The target is the UPF0178 protein HMPREF1015_00302 from Bacillus.

Target sequence: MNIFVDADSCPVKKEIISLANEYDLNVFFVASYKHQPSEEIGGIWKYVDSHFQAVDLFIVNHLQKGDLLITQDIGLASLATSKGGYAFSPRGNQYSESEMAYILDIRHLQAKARRSGRFEKGARPFTDADRKQFLKKVRRFLSKYEG

Starting binder: SNILNGGVEMEKLSEEQRKEYLFLNYSNMGVLFALFFTRVKIRREEKKGNYGKKYRELKKLEKILEEISAFLEREIKKFQ

A model of the two together, with the target as the first chain:
Amino acid sequence: MNIFVDADSCPVKKEIISLANEYDLNVFFVASYKHQPSEEIGGIWKYVDSHFQAVDLFIVNHLQKGDLLITQDIGLASLATSKGGYAFSPRGNQYSESEMAYILDIRHLQAKARRSGRFEKGARPFTDADRKQFLKKVRRFLSKYEG
Amino acid sequence: SNILNGGVEMEKLSEEQRKEYLFLNYSNMGVLFALFFTRVKIRREEKKGNYGKKYRELKKLEKILEEISAFLEREIKKFQ
Repeated sequence: MNIFVDADSCPVKKEIISLANEYDLNVFFVASYKHQPSEEIGGIWKYVDSHFQAVDLFIVNHLQKGDLLITQDIGLASLATSKGGYAFSPRGNQYSESEMAYILDIRHLQAKARRSGRFEKGARPFTDADRKQFLKKVRRFLSKYEG
Repeated sequence: SNILNGGVEMEKLSEEQRKEYLFLNYSNMGVLFALFFTRVKIRREEKKGNYGKKYRELKKLEKILEEISAFLEREIKKFQ
């Protein structure tokens, strides 16, 4: 099992490194060239062009069956699931088929509502409690996948 | 551990090779999306206990999409 991270929008990079070290897993942080971190975080960094879906393209091309993906992008999560991977949000929730299908349907309705002048509220701020939940939930999953 | 590194596999490709690589990858992403929704529909029929004509057609579509994705992935691997 390798861990792939959509790093441009991931607030839990240090938490991912901690879990990877605990379970002796490789972590691939995939980021656009313009979003290089200012400090060393660890993991294996793969920089892609800033063009449309370059991060998604890299992840879909390299992720294999049984690999783990951390992303906020439900579209990318559905692609990983089709390849037999496991997708988690930075809040520690595993994306299920039914949840992803529902959210993708809702995203269509939200896009329609935006064109008519309606909006959904943005995501709530990321907290230390969210970091603890991510660690707890993903550790629970990884412990079931003992090699 | 790792430090910051530049370099992306696509930088090693000619412009013509990059266009073909992108075409194959975007095609495969479309197939993988279709596969996802096909499986959602299959799971709905299974939950209802419906194994009739619609279910069998969905299973055929699933197999076709899996085969197309496998082909595209083999073509993509030629660039690696």

Every structure here is computed, and every effect comes from comparing predictions rather than from measurement.

The modeled complex suggests that N2Q+E11Y leaves binding about where it started. In the binder's first strand, Gln2 grazes target Lys46, where Asn2 had no lasting contact. In its first helix, Tyr11 loses the faint touch Glu11 had with target Tyr33. The pose shifts, but only marginal contacts are traded, and the starting binder remains the working design.

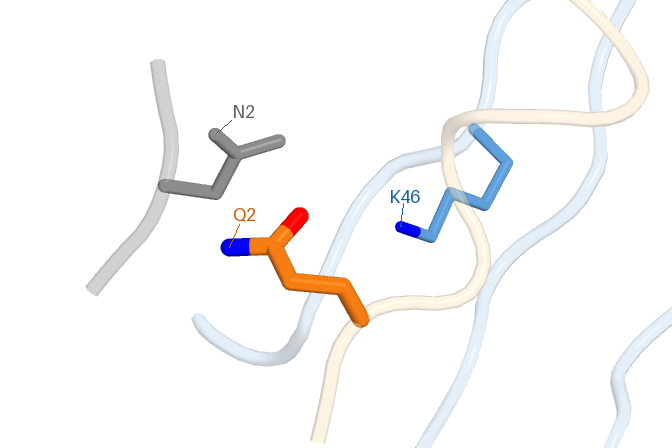
N2Q near target Lys46, with the old binder laid onto the new pose; in all close-ups the old side chain is gray, the new one orange and target residues blue. Dashes in these pictures mark polar contacts in a single prediction; the text follows the consensus of the predictions, so the two can differ.

Once L32M+V40I is introduced, the binder is predicted to be far weaker. Both positions lie in its second helix, where Leu32 rests against target Ser82 and Lys83, and Val40 against target Glu97 and Ala101. The variant cannot be placed reliably. Since both replacements stay hydrophobic, shape may matter at one or both sites.

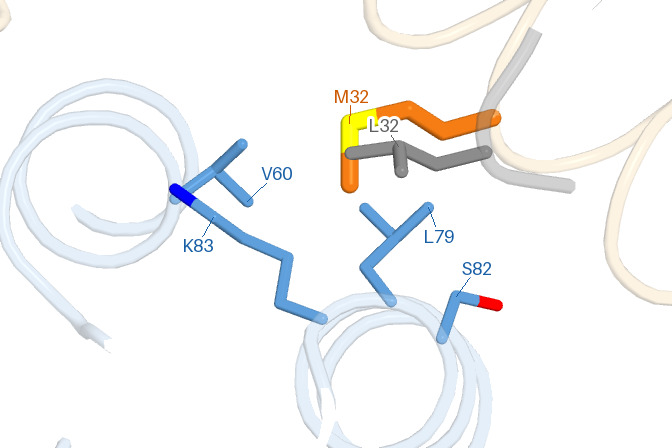
L32M with target Val60, Leu79, Ser82 and Lys83.

Carrying G7L+V40E, the binder is probably much weaker than the working design. Gly7, in the first helix, only skims target Tyr33 and Tyr47, and the variant has no dependable pose to show where leucine goes. Glu40 would put a negative charge beside target Glu97, a plausible cause, though bulk at position 7 could also contribute.

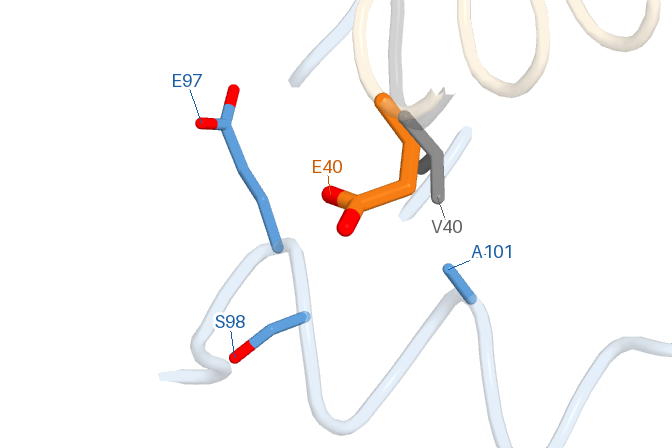
V40E with target Glu97, Ser98 and Ala101.

For E9Q+F33M, predicted affinity is essentially flat. Gln9 drops the hydrogen bond from the binder's first helix to target His62. In the second helix, Met33 keeps the contacts of Phe33 with target Gly75 and Leu79 and adds Ser78. A flexible hydrophobic chain seems able to replace the ring, although the two mutations could offset each other.

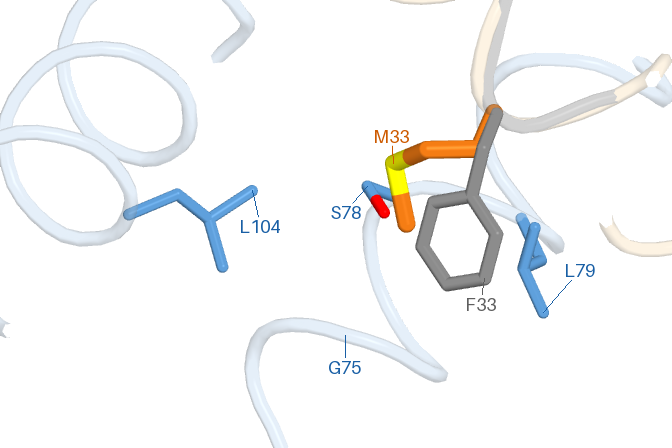
F33M with target Gly75, Ser78, Leu79 and Leu104.

N2E+L4F gives no appreciable change in predicted binding. Binder residue 2 stays clear of the target. Phe4 leans on target Lys46, whereas Leu4 leaned on Tyr47, and binder Ile3 also reaches Lys46. The strand appears to exchange one contact for another of similar worth, and neither mutation is kept.

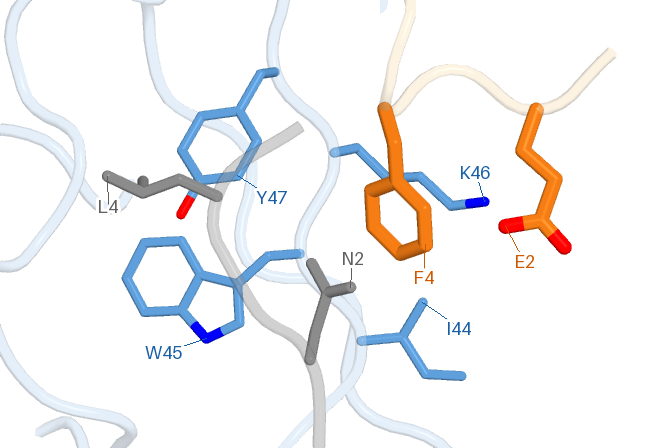
L4F and N2E beside target Ile44 through Tyr47, with the old binder laid onto the new pose.

Modeling suggests that Y21N+L22F loosens binding. In the binder's second helix, Tyr21 hydrogen-bonds to target Asn61, which the shorter Asn21 does not reach. Phe22 settles against target His51 and Leu57, where Leu22 only brushed Leu57. That extra packing apparently does not make up for losing the tyrosine.

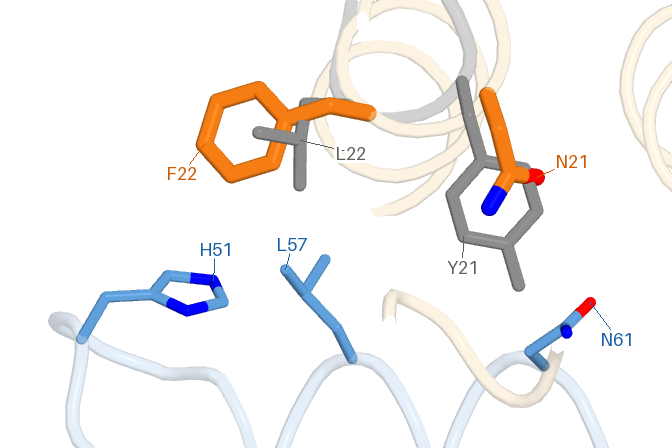
L22F and Y21N with target His51, Leu57 and Asn61.

With F37P+R43M in place, the binder is expected to become far weaker. The mutations remove a ring that lies against target Leu104 and a salt bridge to target Glu97, and no reliable pose emerges. Proline lacks the backbone NH that a helix needs, so it may also distort the binder's second helix.

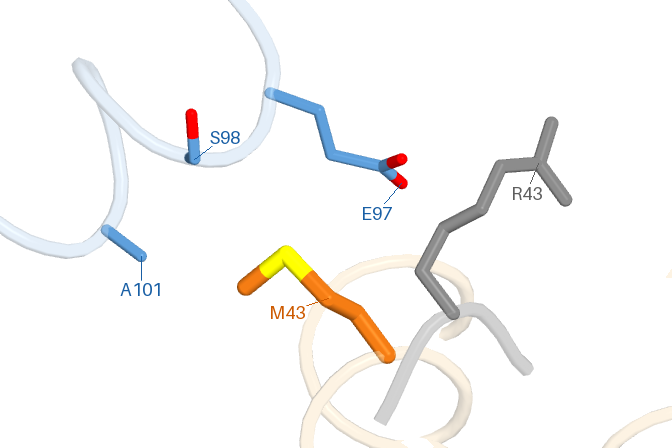
R43M with target Glu97, Ser98 and Ala101.

Carrying E9D+V40L, the binder is predicted to be weaker than the working design. Asp9, one carbon shorter than glutamate, loses the hydrogen bond to target His62. Leu40 merely grazes target Ala101, where valine fitted against both Ala101 and Glu97. Since Gln9 lost the same bond without an overall penalty, position 40 is the likelier cause: a larger side chain need not pack better.

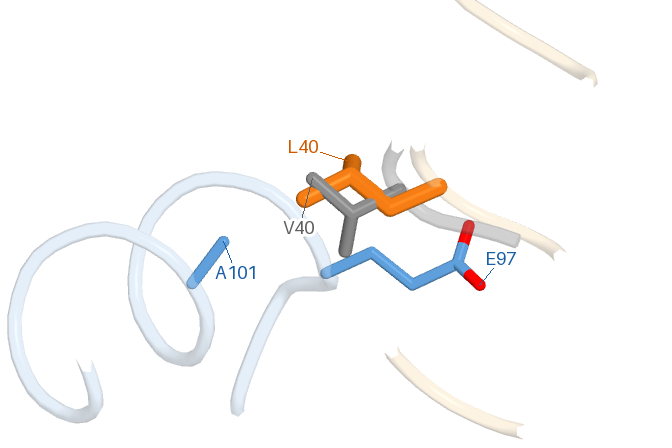
V40L with target Glu97 and Ala101.

For F33W+E73V, predicted affinity falls sharply. Tryptophan enlarges the binder ring facing target Gly75 and Leu79, while valine removes the salt bridge from the binder's third helix to target Lys83. Crowding and the lost charge pair are both possible causes, and without a trustworthy pose neither can be singled out.

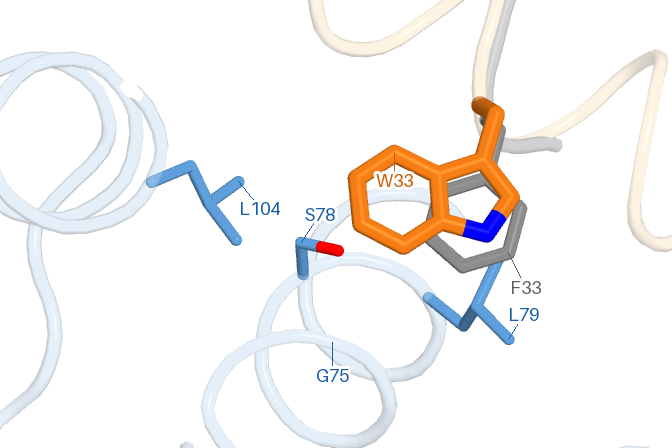
F33W with target Gly75, Ser78, Leu79 and Leu104.

L4I+E73L yields about the same predicted binding. Binder Ile4 lightly touches target Lys46, Tyr47 and Val48, and Leu73 gives up the salt bridge for faint contacts with target Asn61 and Lys83. Binder Leu22 gains target Phe52, while Tyr21 loses its bond to Asn61. Neither that bond nor the salt bridge seems indispensable, which qualifies the earlier losses at positions 21 and 73.

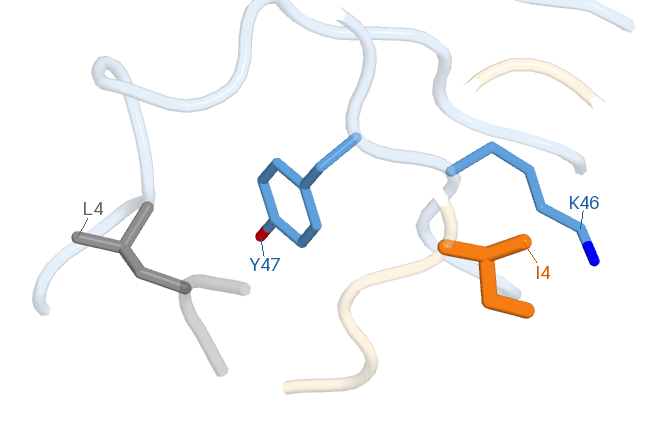
L4I near target Lys46 and Tyr47, with the old binder laid onto the new pose.

The modeled complex suggests that V8A+N25S tightens binding. Binder residue 8 has no lasting target contact before or after. In the second helix, Ser25 keeps the contact of Asn25 with target Leu57 and adds a hydrogen bond to target Asn61, suggesting that a small hydroxyl suits this spot. Binder Ile3 also gains target Phe28 and Lys46, and the Leu4 backbone bonds to Lys46. Either mutation could contribute, and both enter the working design.

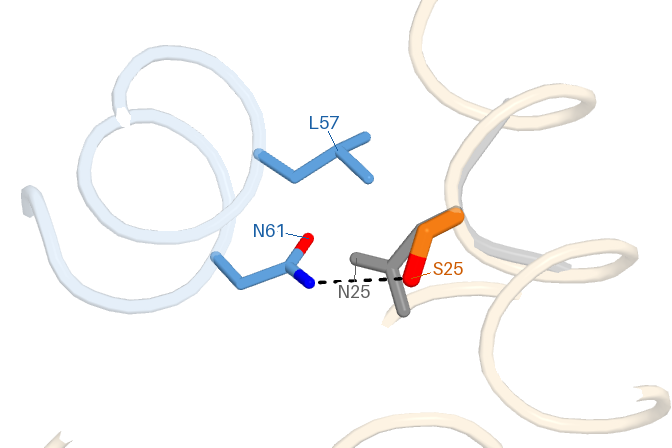
N25S with target Leu57 and Asn61.

Once G7D+E73D is added, the binder is predicted to be tighter. Gly7 had come to make a backbone hydrogen bond with target Tyr47. Asp7 instead nestles against target Val48 and Ser50, bonding to the Ser50 side chain and the backbone of Asp49 and Ser50. A short carboxylate is well suited to accepting such bonds from a loop. Binder Asp73 preserves the salt bridge to target Lys83.

The binder's strand also rearranges. Asn2 and Leu4 pair with the backbone of target Trp45, and Ile3 moves to target Tyr47, replacing the strand contacts gained in the previous variant. Both mutations are carried forward.

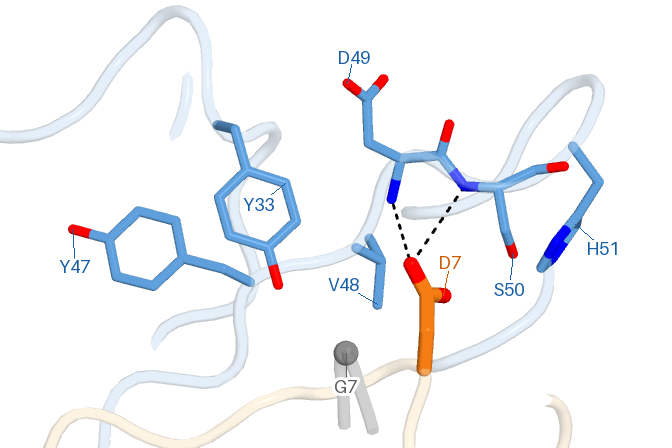
G7D with target Tyr33 and Tyr47 through His51.

Carrying E20K+R44Q, the binder is probably stronger than the working design. Both positions are in its second helix. Residue 20 makes no lasting target contact in either form, and Gln44 loses the salt bridge that Arg44 made with target Asp105. The contacts do not explain the gain. This variant becomes the working design.

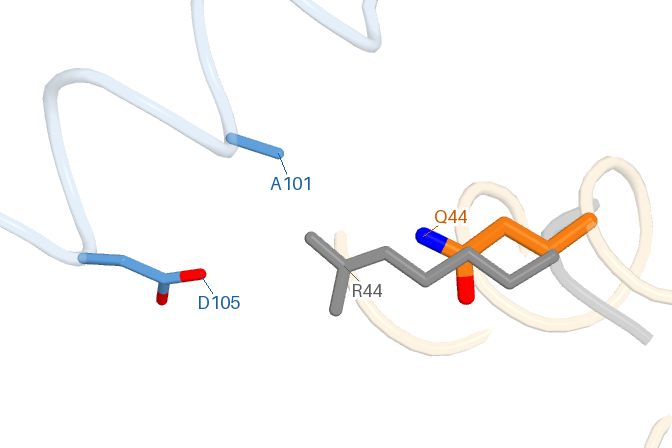
R44Q with target Ala101 and Asp105.

For D7K+L22A, predicted affinity goes down. Binder Lys7 lies against target Tyr33 and abandons the hydrogen bonds to Asp49 and Ser50, as might be expected when a short acceptor becomes a long donor. Ala22 no longer reaches target His51. Binder Ser1 also loses target Gly42, and Asn2 its backbone bonds to target Gly43 and Trp45, so the whole N-terminal attachment seems to suffer.

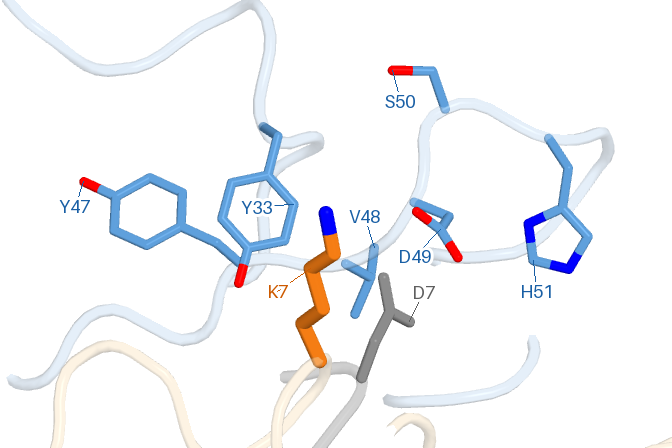
D7K with target Tyr33 and Tyr47 through His51.

G6Y+F33W makes a worse binder in the prediction. Tyr6, in the loop after the binder's strand, keeps its backbone bond to target Tyr47 and adds contacts with Val48, Phe58 and His62. Binder Trp33 touches target Gly75 and Leu104 as well as Leu79. However, binder Ser1 loses target Gly42, Asn2 its bond to Gly43, and Asp7 its bond to the Ser50 backbone. The added bulk may nudge well-placed neighbors out of position.

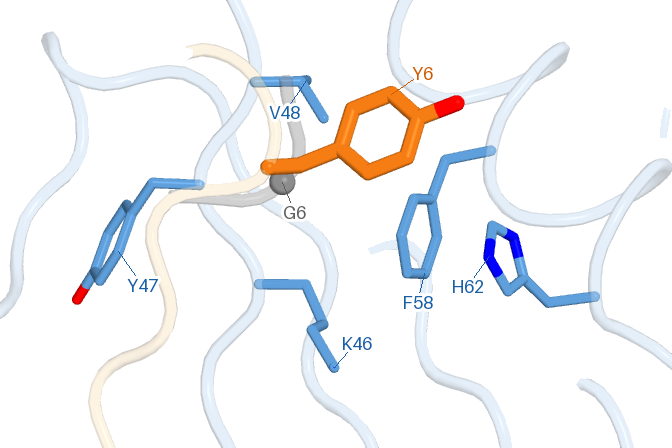
G6Y with target Lys46, Tyr47, Val48, Phe58 and His62.

Modeling suggests that Y26M+F36K greatly loosens binding. In the binder's second helix, Tyr26 bonds to the backbone of target Phe52 and rests on Leu57, whereas Met26, with no hydroxyl, just skims Gln53. Phe36 sits among target Ser78, Glu97, Met100 and Ala101, its backbone bonded to Ser82. Lys36 keeps only Met100, adding Leu104 and a hydrogen bond to Thr81, while binder Phe37 loses Leu104. A charged chain seems a poor substitute for the ring, though either loss could dominate.

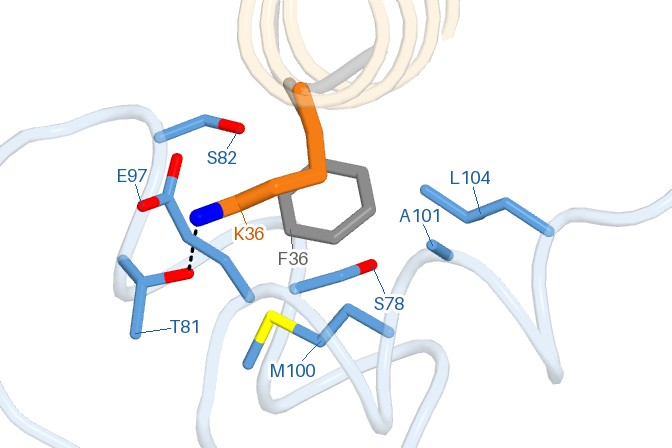
F36K with target Ser78, Thr81, Ser82, Glu97, Met100, Ala101 and Leu104.

Once E9I+F36Y is introduced, the binder is expected to be much weaker. Ile9 cannot hydrogen-bond to target His62 and only brushes it, and binder Asp7 loses its packing against target Ser50. Tyr36 retains most of the phenylalanine's contacts and bonds to the backbone of target Glu97, but loses Ala101. The site may have little room for a hydroxyl, or isoleucine may disturb the first helix. These modest changes do not fully explain so large a drop.

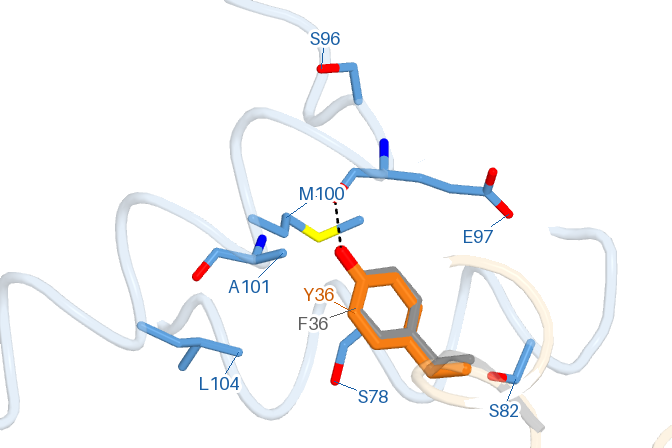
F36Y with target Ser78, Ser82, Glu97, Met100, Ala101 and Leu104.

Carrying L32A+K77L, the binder is probably far weaker than the working design. Ala32 keeps the backbone bond to target Ser82 but loses the packing against Ser82 and Lys83. In the third helix, Leu77 gives up only a faint touch with target Gln64. Binder Asn28 gains hydrogen bonds to target Asn61 and Lys83, and binder Ser69 to Lys83, while Ser25 loses target Leu57. The new polar contacts apparently cannot replace the leucine's hydrophobic fit.

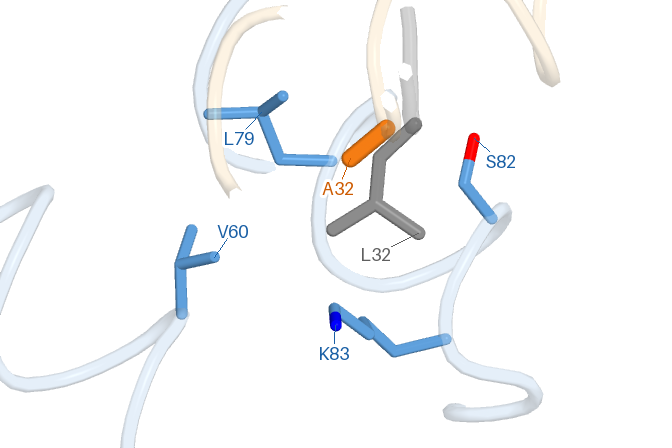
L32A with target Val60, Leu79, Ser82 and Lys83.

For F37Y+R39I, predicted affinity declines. Binder Tyr37 still lies against target Leu104. Ile39 touches target Glu97 but cannot supply the hydrogen bond that Arg39 gave to the backbone of target Ser82, and binder Leu35 now rests against that serine. The lost bond is a plausible cause, though the added hydroxyl may also cost something.

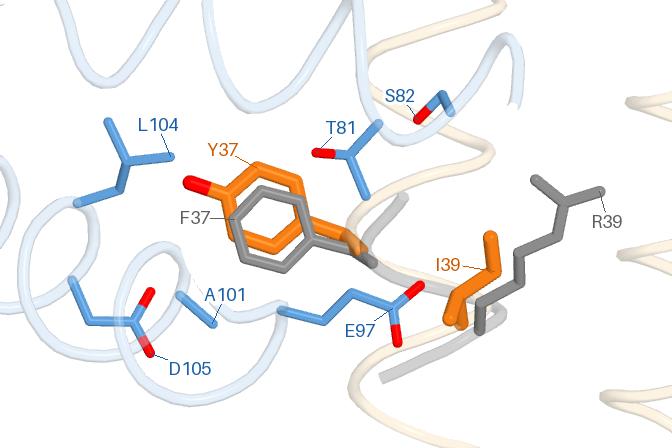
F37Y and R39I with target Thr81, Ser82, Glu97, Ala101, Leu104 and Asp105.

The best design overall carries G7D+V8A+E20K+N25S+R44Q+E73D. It is predicted to bind far better than the starting binder, and its interface is modeled with confidence.

Final binder: SNILNGDAEMEKLSEEQRKKYLFLSYSNMGVLFALFFTRVKIRQEEKKGNYGKKYRELKKLEKILEEISAFLDREIKKFQ

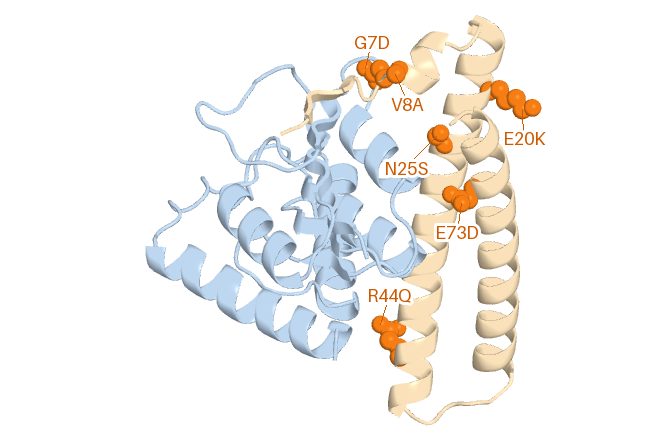
The whole final complex, with the target pale blue, the binder pale orange and side chains that differ from the start as orange spheres.

The predictions favor a binder whose second helix lays closely fitting hydrophobic side chains along the target's helices. These are Met29 and Phe33 at target Leu79, Leu32 at Ser82 and Lys83, Phe36 among Ser78, Glu97, Met100 and Ala101, Phe37 at Leu104, and the compact Val40 at Glu97 and Ala101. Methionine appears tolerable at position 33.

Around this core, they favor hydroxyls on binder Tyr21 and Ser25 for target Asn61 and on Tyr26 for the target Phe52 backbone. Binder Arg39 serves the target Ser82 backbone, Arg43 pairs with target Glu97, and Asp73 with target Lys83. At the N-terminus, they favor a strand paired with the backbone of target Trp45 and Tyr47, followed by a small Gly6 and an Asp7 that bonds to the target's Asp49 and Ser50 loop.

The predictions argue against larger or charged residues at binder position 40, replacing Leu32 or Phe36, tryptophan at 33, proline within the second helix, and leucine or lysine at 7. Mutations always came in pairs, so each of these preferences is an inference. Across the variants, extra contacts alone do not ensure tighter predicted binding, and preserving the existing fit appears to matter more.